Engineer: The target is a PKHD-type hydroxylase from Pseudomonadota, possibly a single domain of it: MAFLIENAIDNHSLLAIQDAVADSSLYQDGKLTAGKSARQVKQNLQADPEAAAILGVKQKIETALASHPLLKRAVYPQRFAKIIISRYQPGMEYGAHIDEACIDNTRTDIAFTLFLSDPDTYSGGELEIHKSDGIEQIKLPAGSAYVYSADTIHRVTPVTAGERFAAIGWIQSKIRLAAHRQTLFDLSQALELLPRNEQNTAARLNILKVKSNLERLWCD

The starting design is a 94-residue minibinder: GDDFSSSYRRLQYEYMMRQNDDDDDDDNDEQIAILIQIVISLLQLAEGADDDEARRLARLAEELLDIAFEMVDENDRDARRELDDMRRRLRRFQ

Predicted starting complex, target first:
């Protein structure tokens, strides 16, 4: 399951985040946080995770995503593992890799990329998801996020002009298995499609019962 | 598994295609298709689960199937036959 969240961050907060992350003095070599397989293919910069400005940015992002209705219905977020602020300059890229299964003692069920640069301000820098049935390329407006399963090979294509800023992170779900999350999301969709009227009251209640009991069965 | 999921996916597809009939813009047909899809998924999960989990999954799948039965036209004998077959397969876990 993969999906887009348009305008995941309100415009006022987005402008504040963009201003905070633009400070070049915050950045260090991105390899410093790379796992073994990713380290050799990671060519980017990342903000100092301990900088006060970056701690504030991460908190704003986590709060906005954790409360987002689509993320709640599709991901069932339990805990955010880590949020990294990344920066790509011309000539930088992140070669094909798969993320670590655990980060900071937290299972990485879901990955996200919140774009902080508008797509017309840089060239290249697509998030590229390698699926069994093809390759998907993602380049979203600033303030929009792409949410996808962390079990996939992916890369960031070379940036050839401008600068790409993004926040990337990982979420542990209350629902461990992706197939279970898909089933629960489909139940939510069934409820959205069934009009709220007297004729549908019993059917809606029974679907809610099944959804709740599956949540009880599958929640960690 | 066997080809049981292929038969049920054909039923799910038939209801998806009925949305194009001029019997009103019927969200019920789309809802029936989604419910059938979920029951198929739960049945497949039950086939791979241990006995206790399979039993729980099958009971919940049957509750959704009953809702689909209430939505399907009582005169659609082919659809009702397929839903009955799904119910029989789910009850094998109980």
């Amino acid at each position: 399951m993969a999906f887009l969240i348009e305008n995941a961050i309100d415009n006022h907060s987005l402008l504040a985040i963009q201003d905070a992350v633009a400070d070049s003095s915050l950045y260090q070599d991105g390899k410093l946080t790379a796992g073994k397989s990713a380290r050799q293919v990671k060519q980017n910069l990342q903000a100092d995770p301990e900088a006060a400005a970056i701690l504030g940015v991460k908190q704003k992002i986590e709060t906005a995503l954790a409360s987002h209705p689509l993320l709640k219905r599709a991901v069932y977020p339990q805990r955010f593992a880590k949020i990294i602020i990344s920066r790509y300059q011309p000539g930088m890229e992140y070669g094909a890799h798969i993320d670590e299964a655990c980060i900071d003692n937290t299972r990485t069920d879901i990955a996200f990329t919140l774009f902080l640069s508008d797509p017309d301000t840089y060239s290249g820098g697509e998030l590229e998801i390698h699926k069994s049935d093809g390759i998907e390329q993602i380049k979203l407006p600033a303030g929009s996020a792409y949410v996808y399963s962390a079990d996939t090979i992916h890369r960031v294509t070379p940036v050839t002009a401008g600068e790409r800023f993004a926040a990337i992170g990982w979420i542990q779900s209350k629902i461990r298995l992706a197939a279970h999350r898909q089933t629960l999301f489909d139940l939510s969709q069934a409820l959205e499609l069934l009009p709220r009227n007297e004729q549908n009251t019993a059917a809606r209640l029974n679907i809610l019962k099944v959804k709740s009991n599956l949540e009880r069965l599958w929640c960690d | 598994g066997d080809d049981f999921s292929s038969s049920y996916r054909r039923l799910q597809y038939e209801y998806m295609m009925r949305q194009n009939d001029d019997d009103d813009d019927d969200d019920n047909d789309e809802q029936i298709a989604i419910l059938i899809q979920i029951v198929i998924s739960l049945l497949q999960l039950a086939e791979g689960a241990d006995d206790d989990e399979a039993r729980r999954l099958a009971r919940l799948a049957e509750e959704l199937l009953d809702i689909a039965f209430e939505m399907v036209d009582e005169n659609d004998r082919d659809a009702r036959r397929e839903l009955d077959d799904m119910r029989r397969r789910l009850r094998r876990f109980q």

Where does it sit?

Analyst: Its second and third helices lie against a mostly helical site spanning target A179 to W218. Residues numbered above 94 are the target's, and the others are the binder's unless I say otherwise. All structures and binding outcomes here are computed predictions, not laboratory measurements.

Engineer: Each trial is compared with the best design so far, the parent sequence. How does I67L look for binding?

Analyst: Poor; predicted binding deteriorates. I67 in helix 3 rests against target A203 and I207, and the leucine variant cannot be placed reliably. Both side chains are hydrophobic, so isoleucine's branching may fit better.

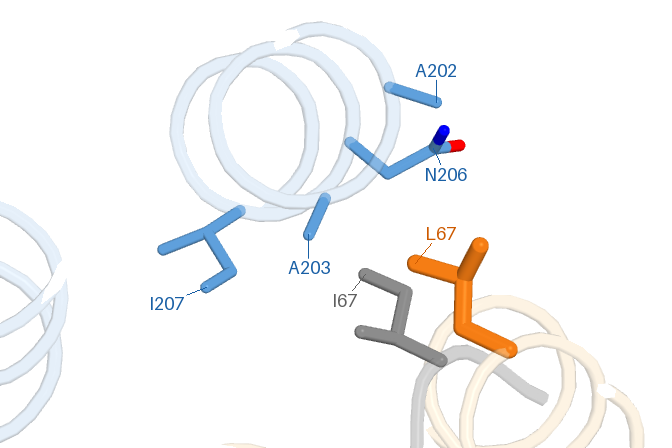
I67L, with the old side chain gray, the new one orange and target A202, A203, N206 and I207 blue. Throughout, dashed lines are the polar contacts of just the one model drawn; the text counts only contacts that most of the models share.

Engineer: Before I put E63D on the order sheet, does it hurt binding?

Analyst: No, it is predicted to be essentially neutral. The shorter acid in helix 3 keeps the salt bridge to target K209 but loses contact with V210, which appears dispensable. E63 stays.

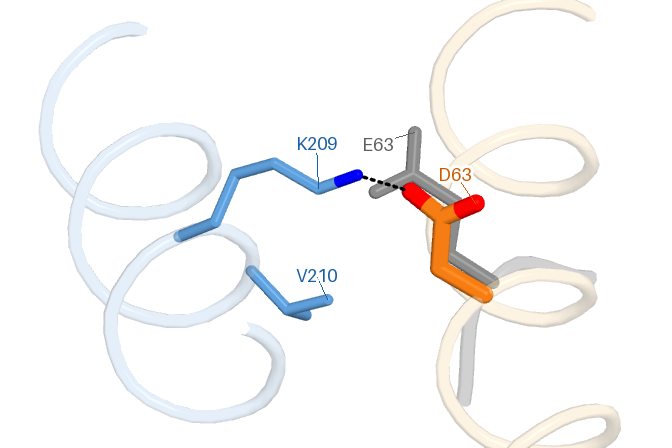
E63D beside target K209 and V210.

Engineer: Could D27N boost affinity?

Analyst: No, binding is expected to stay level. Neither side chain at this helix 2 position touches the target consistently, and D27 stays.

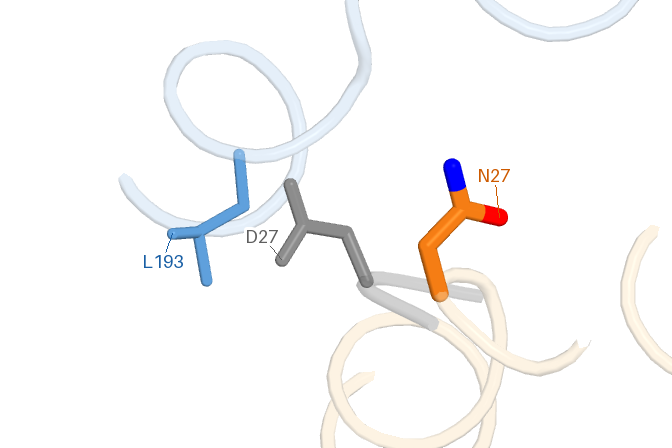
D27N with target L193.

Engineer: Is binding preserved, improved or reduced following S7R?

Analyst: Improved in the prediction, so S7R joins the parent sequence. Neither residue at this helix 1 position holds a target contact, suggesting an indirect effect. Neighbouring Y8 gains hydrogen bonds to target Q182 and D186 and leans on D186. Meanwhile Q37 loses its hydrogen bond to D186, and packing fades between E30 and L193 and between R56 and L217.

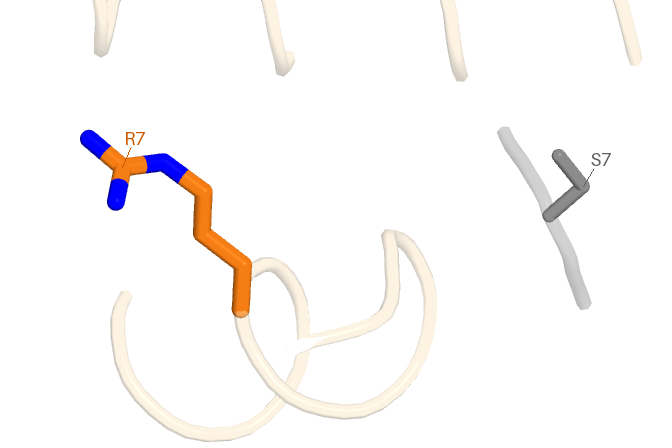
S7R, with the old binder overlaid on the new pose and no target residue close enough to draw.

Engineer: Summarise the binding consequence of M16Q with L64A.

Analyst: Greatly reduced predicted binding, with no dependable docking. M16 in helix 1 contacts target F3 and F185, while L64 in helix 3 nestles against L187, I207 and V210. Both substitutions remove hydrophobic surface, a plausible cause, but neither can be blamed alone.

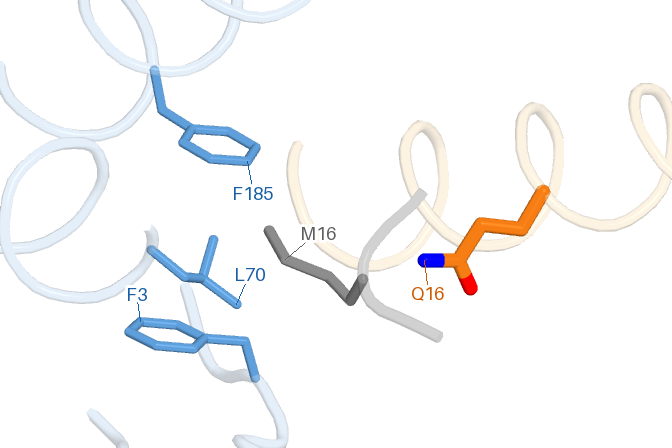
M16Q overlaid on the earlier pose, with target F3, L70 and F185.

Engineer: Is Q12E with L35R bad news for binding?

Analyst: Yes, very bad news in the prediction, and the binder's placement becomes uncertain. In the parent sequence, Q12 in helix 1 hydrogen-bonds to target Q189, and L35 in helix 2 touches I207. Glutamate loses the amide's hydrogen-bond donor, and arginine brings charge to a hydrophobic contact. Either or both could be responsible.

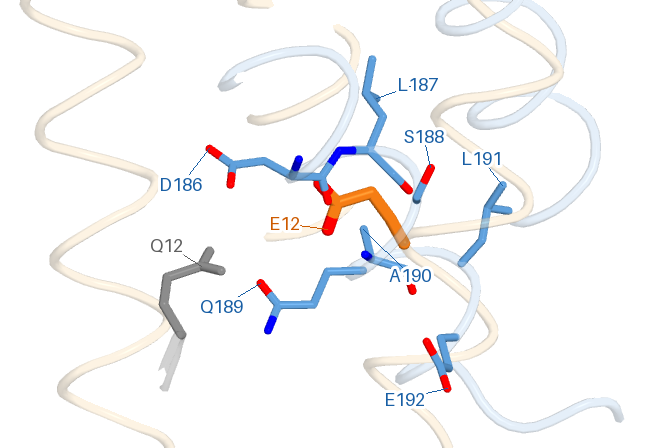
Q12E overlaid on the earlier pose, with target D186 through E192.

Engineer: How does L45F look for binding?

Analyst: Very promising: predicted binding improves greatly, and the substitution is carried forward. L45 in helix 2 meets target H180 and W218. Phenylalanine keeps both and reaches A179, while binder L57 gains contact with L217. The larger hydrophobic side chain probably covers this patch more fully.

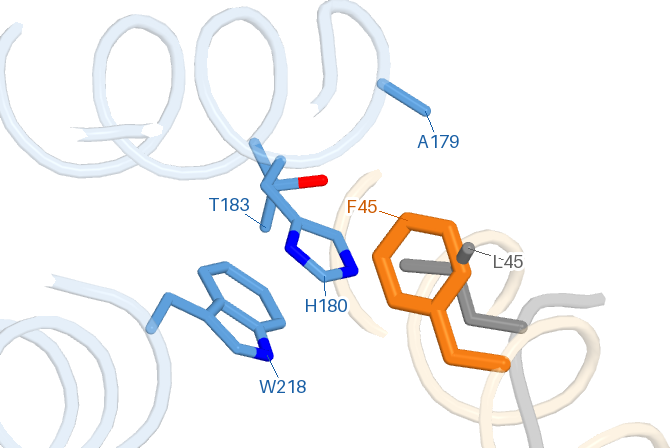
L45F among target A179, H180, T183 and W218.

Engineer: Before I order E63L, does it hurt binding?

Analyst: Yes, predicted binding suffers badly. Leucine lies against target K209 and V210 but cannot form glutamate's salt bridge to K209. That charge pairing may matter in this parent sequence.

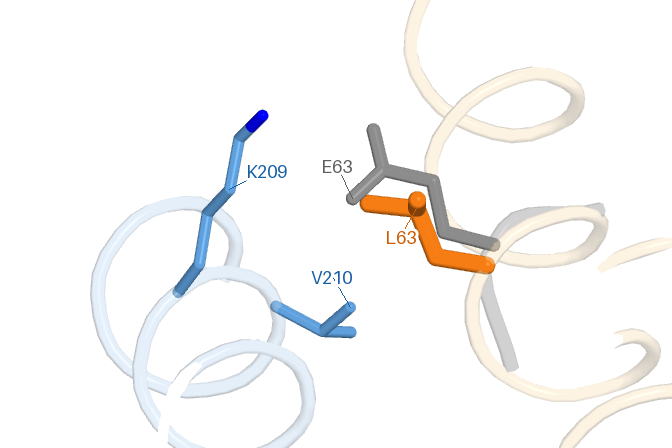
E63L beside target K209 and V210.

Engineer: Could S41K boost affinity?

Analyst: No, modelled binding stays level. S41 in helix 2 only grazes target T183, whereas lysine forms a salt bridge with D186. Elsewhere, L57 gains contact with W218 and I67 loses A203. The new bridge brings no clear net benefit, and S41 stays.

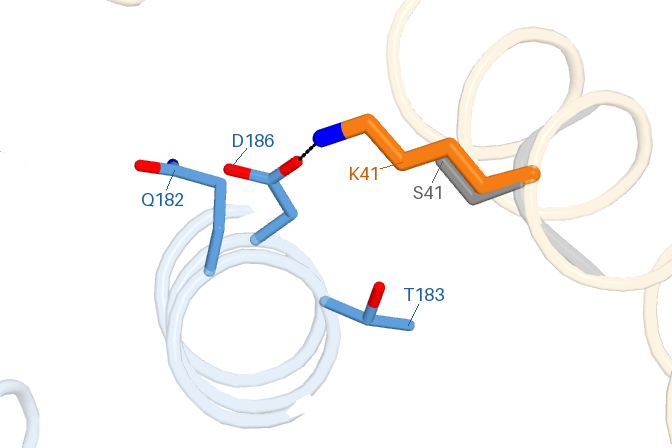
S41K with target Q182, T183 and D186.

Engineer: Is binding preserved, improved or reduced following L11I?

Analyst: Preserved, by prediction. L11 in helix 1 just brushes target L193, so there is probably little to lose. Isoleucine makes no lasting contact, the binder shifts, and the substitution is not kept.

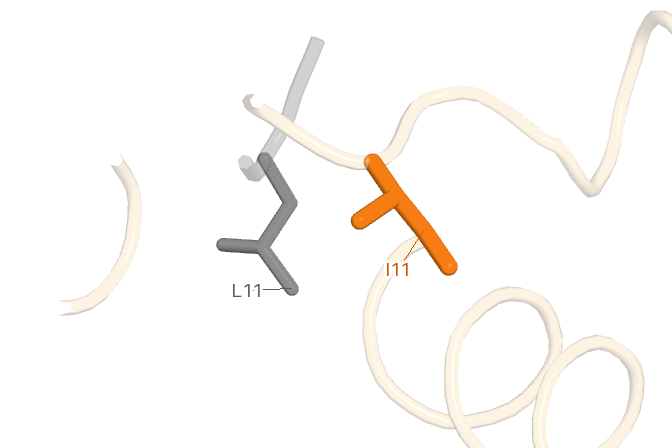
L11I, with the old binder overlaid on the new pose and no target residue close enough to draw.

Engineer: Summarise the binding consequence of Y8H.

Analyst: Essentially unaltered predicted binding, so Y8 stays. Histidine gives up tyrosine's hydrogen bonds to target Q182 and D186, and L35 loses contact with I207. Those bonds therefore look dispensable here, which casts doubt on them as the explanation for the S7R result.

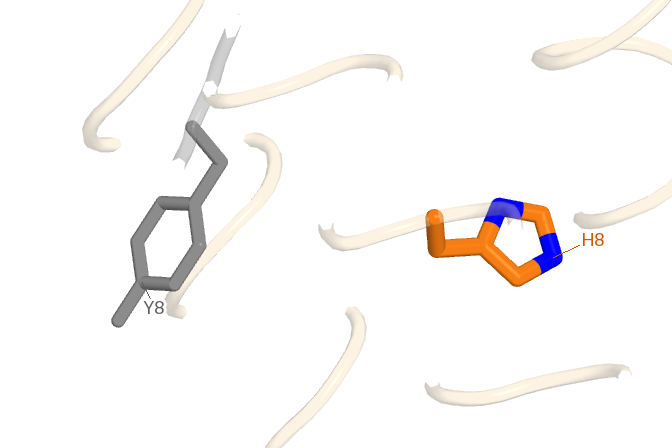
Y8H, with the old binder overlaid on the new pose and no target residue near enough to show.

Engineer: Is I38E bad news for binding?

Analyst: Yes, predicted binding falls sharply, leaving no trustworthy bound arrangement. I38 in helix 2 sits against target D186 and L187. Glutamate would put a negative charge beside an acid and a hydrophobic side chain, probably suiting neither.

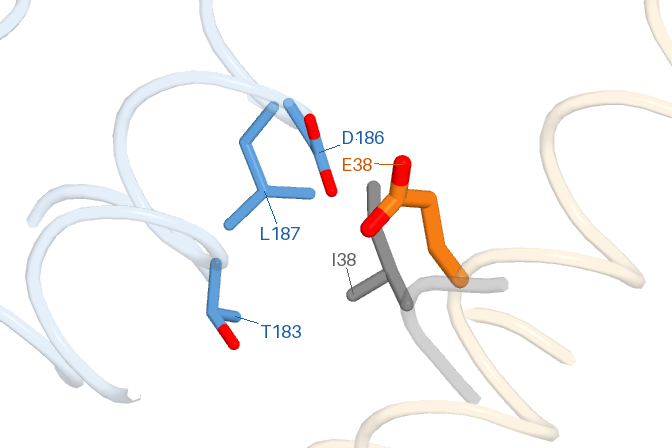
I38E with target T183, D186 and L187.

Engineer: How does Q31V with I38V look?

Analyst: Promising: predicted binding improves, and both helix 2 substitutions enter the parent sequence. V31 loses glutamine's hydrogen bond to the backbone of target L193 but still touches L193 and L194. V38 keeps L187 and trades D186 for T183. Compact nonpolar side chains may suit these leucine-lined surfaces, though the credit cannot be divided.

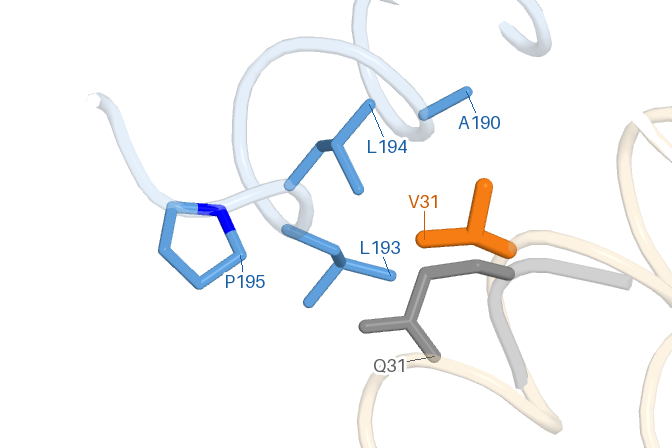
Q31V with target A190, L193, L194 and P195.

Engineer: Before I order E63L on this new parent sequence, does it hurt binding?

Analyst: No, here it is predicted to be essentially neutral, and E63 stays. Leucine again replaces the salt bridge with packing against target K209 and V210. Binder Y15 gains contact with target L70, while V38 loses T183 and I67 loses N206. These contacts do not clearly explain the different outcome, but the bridge's value seems to depend on the surrounding sequence.

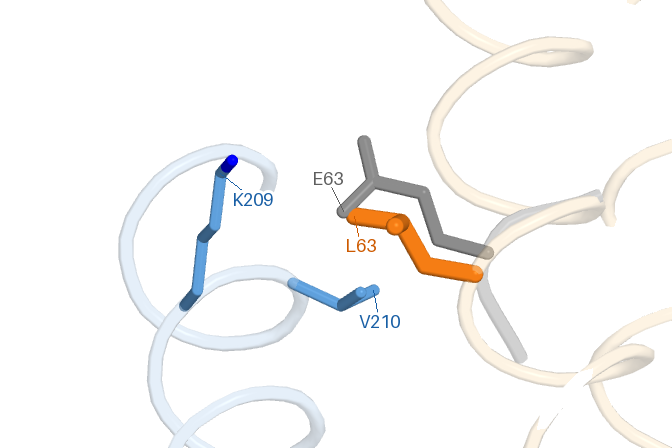
E63L with target K209 and V210.

Engineer: Could F45M boost affinity?

Analyst: No, binding is expected to stay level, and F45 remains. Although the binder shifts, methionine touches the same target residues, A179, H180 and W218. Since methionine and phenylalanine both reach A179 and leucine does not, reach may matter more than an aromatic ring.

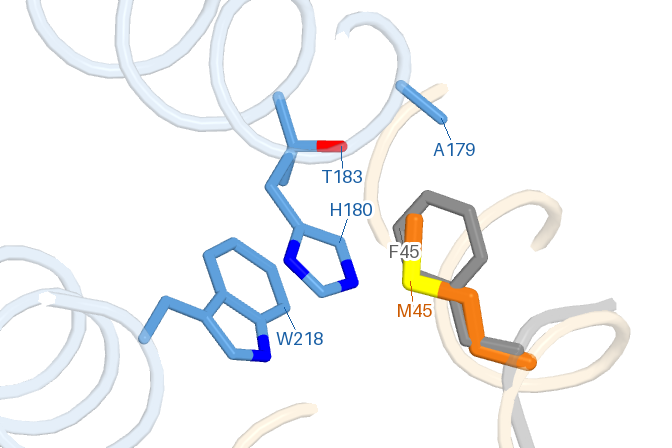
F45M among target A179, H180, T183 and W218.

Engineer: Is binding preserved, improved or reduced following R56L?

Analyst: Preserved in the model. R56 in helix 3 hardly reaches target L217, while leucine settles against it. E63 also loses contact with V210. The added hydrophobic contact offers no evident advantage, so R56 stays.

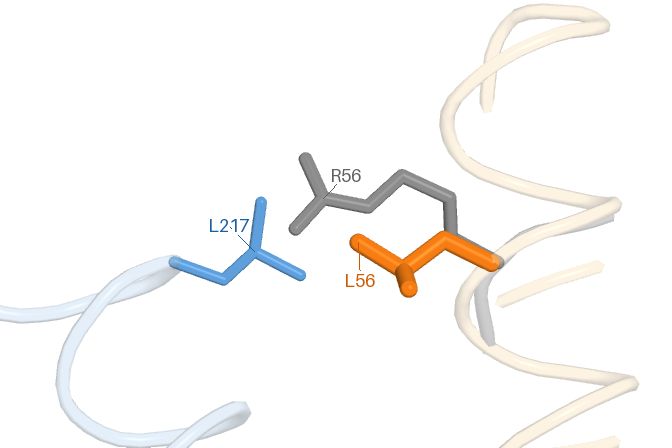
R56L beside target L217.

Engineer: Summarise the binding consequence of L64F.

Analyst: Greatly reduced predicted binding. Phenylalanine keeps leucine's contacts with target L187 and V210 and adds I207, but the binder moves, with L35 losing I207 and E30 gaining L193. The ring may be too bulky to fit without disturbing its neighbours.

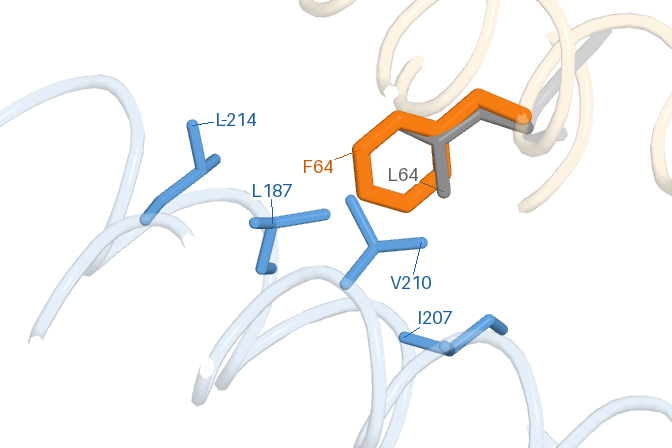
L64F among target L187, I207, V210 and L214.

Engineer: Which design is best overall?

Analyst: The one carrying S7R, Q31V, I38V and L45F: GDDFSSRYRRLQYEYMMRQNDDDDDDDNDEVIAILIQVVISLLQFAEGADDDEARRLARLAEELLDIAFEMVDENDRDARRELDDMRRRLRRFQ

Its predicted binding is far better than the starting design's, and its interface is modelled with confidence.

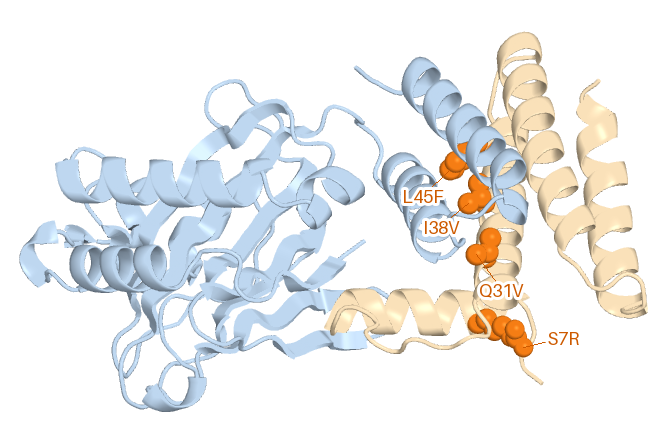
The whole final complex, with the target pale blue, the binder pale orange and side chains that differ from the start as orange spheres.

Engineer: What does this target want from a binder?

Analyst: The predictions favor a closely fitted hydrophobic face. Along helix 2, V31 meets target L193 and L194, I34 meets D186, Q189 and A190, L35 meets I207, V38 meets T183 and L187, and L42 meets L214 and W218. Along helix 3, L57 covers L217 and W218, L60 and L64 flank V210, and I67 covers A203, N206 and I207. Helix 1 adds Y15 against Q189.

They favor a far-reaching nonpolar side chain at 45, either phenylalanine or methionine, along with valines at 31 and 38 taken together, leucine at 64 and isoleucine at 67. Arginine at 7 seems to help indirectly. An acid at 63, facing target K209, is the safer choice, though not always necessary.

They disfavor negative charge at 38, an aromatic ring at 64 and leucine at 67, as well as the pairs M16Q with L64A and Q12E with L35R. An extra contact alone, as at 41 or 56, need not improve predicted binding.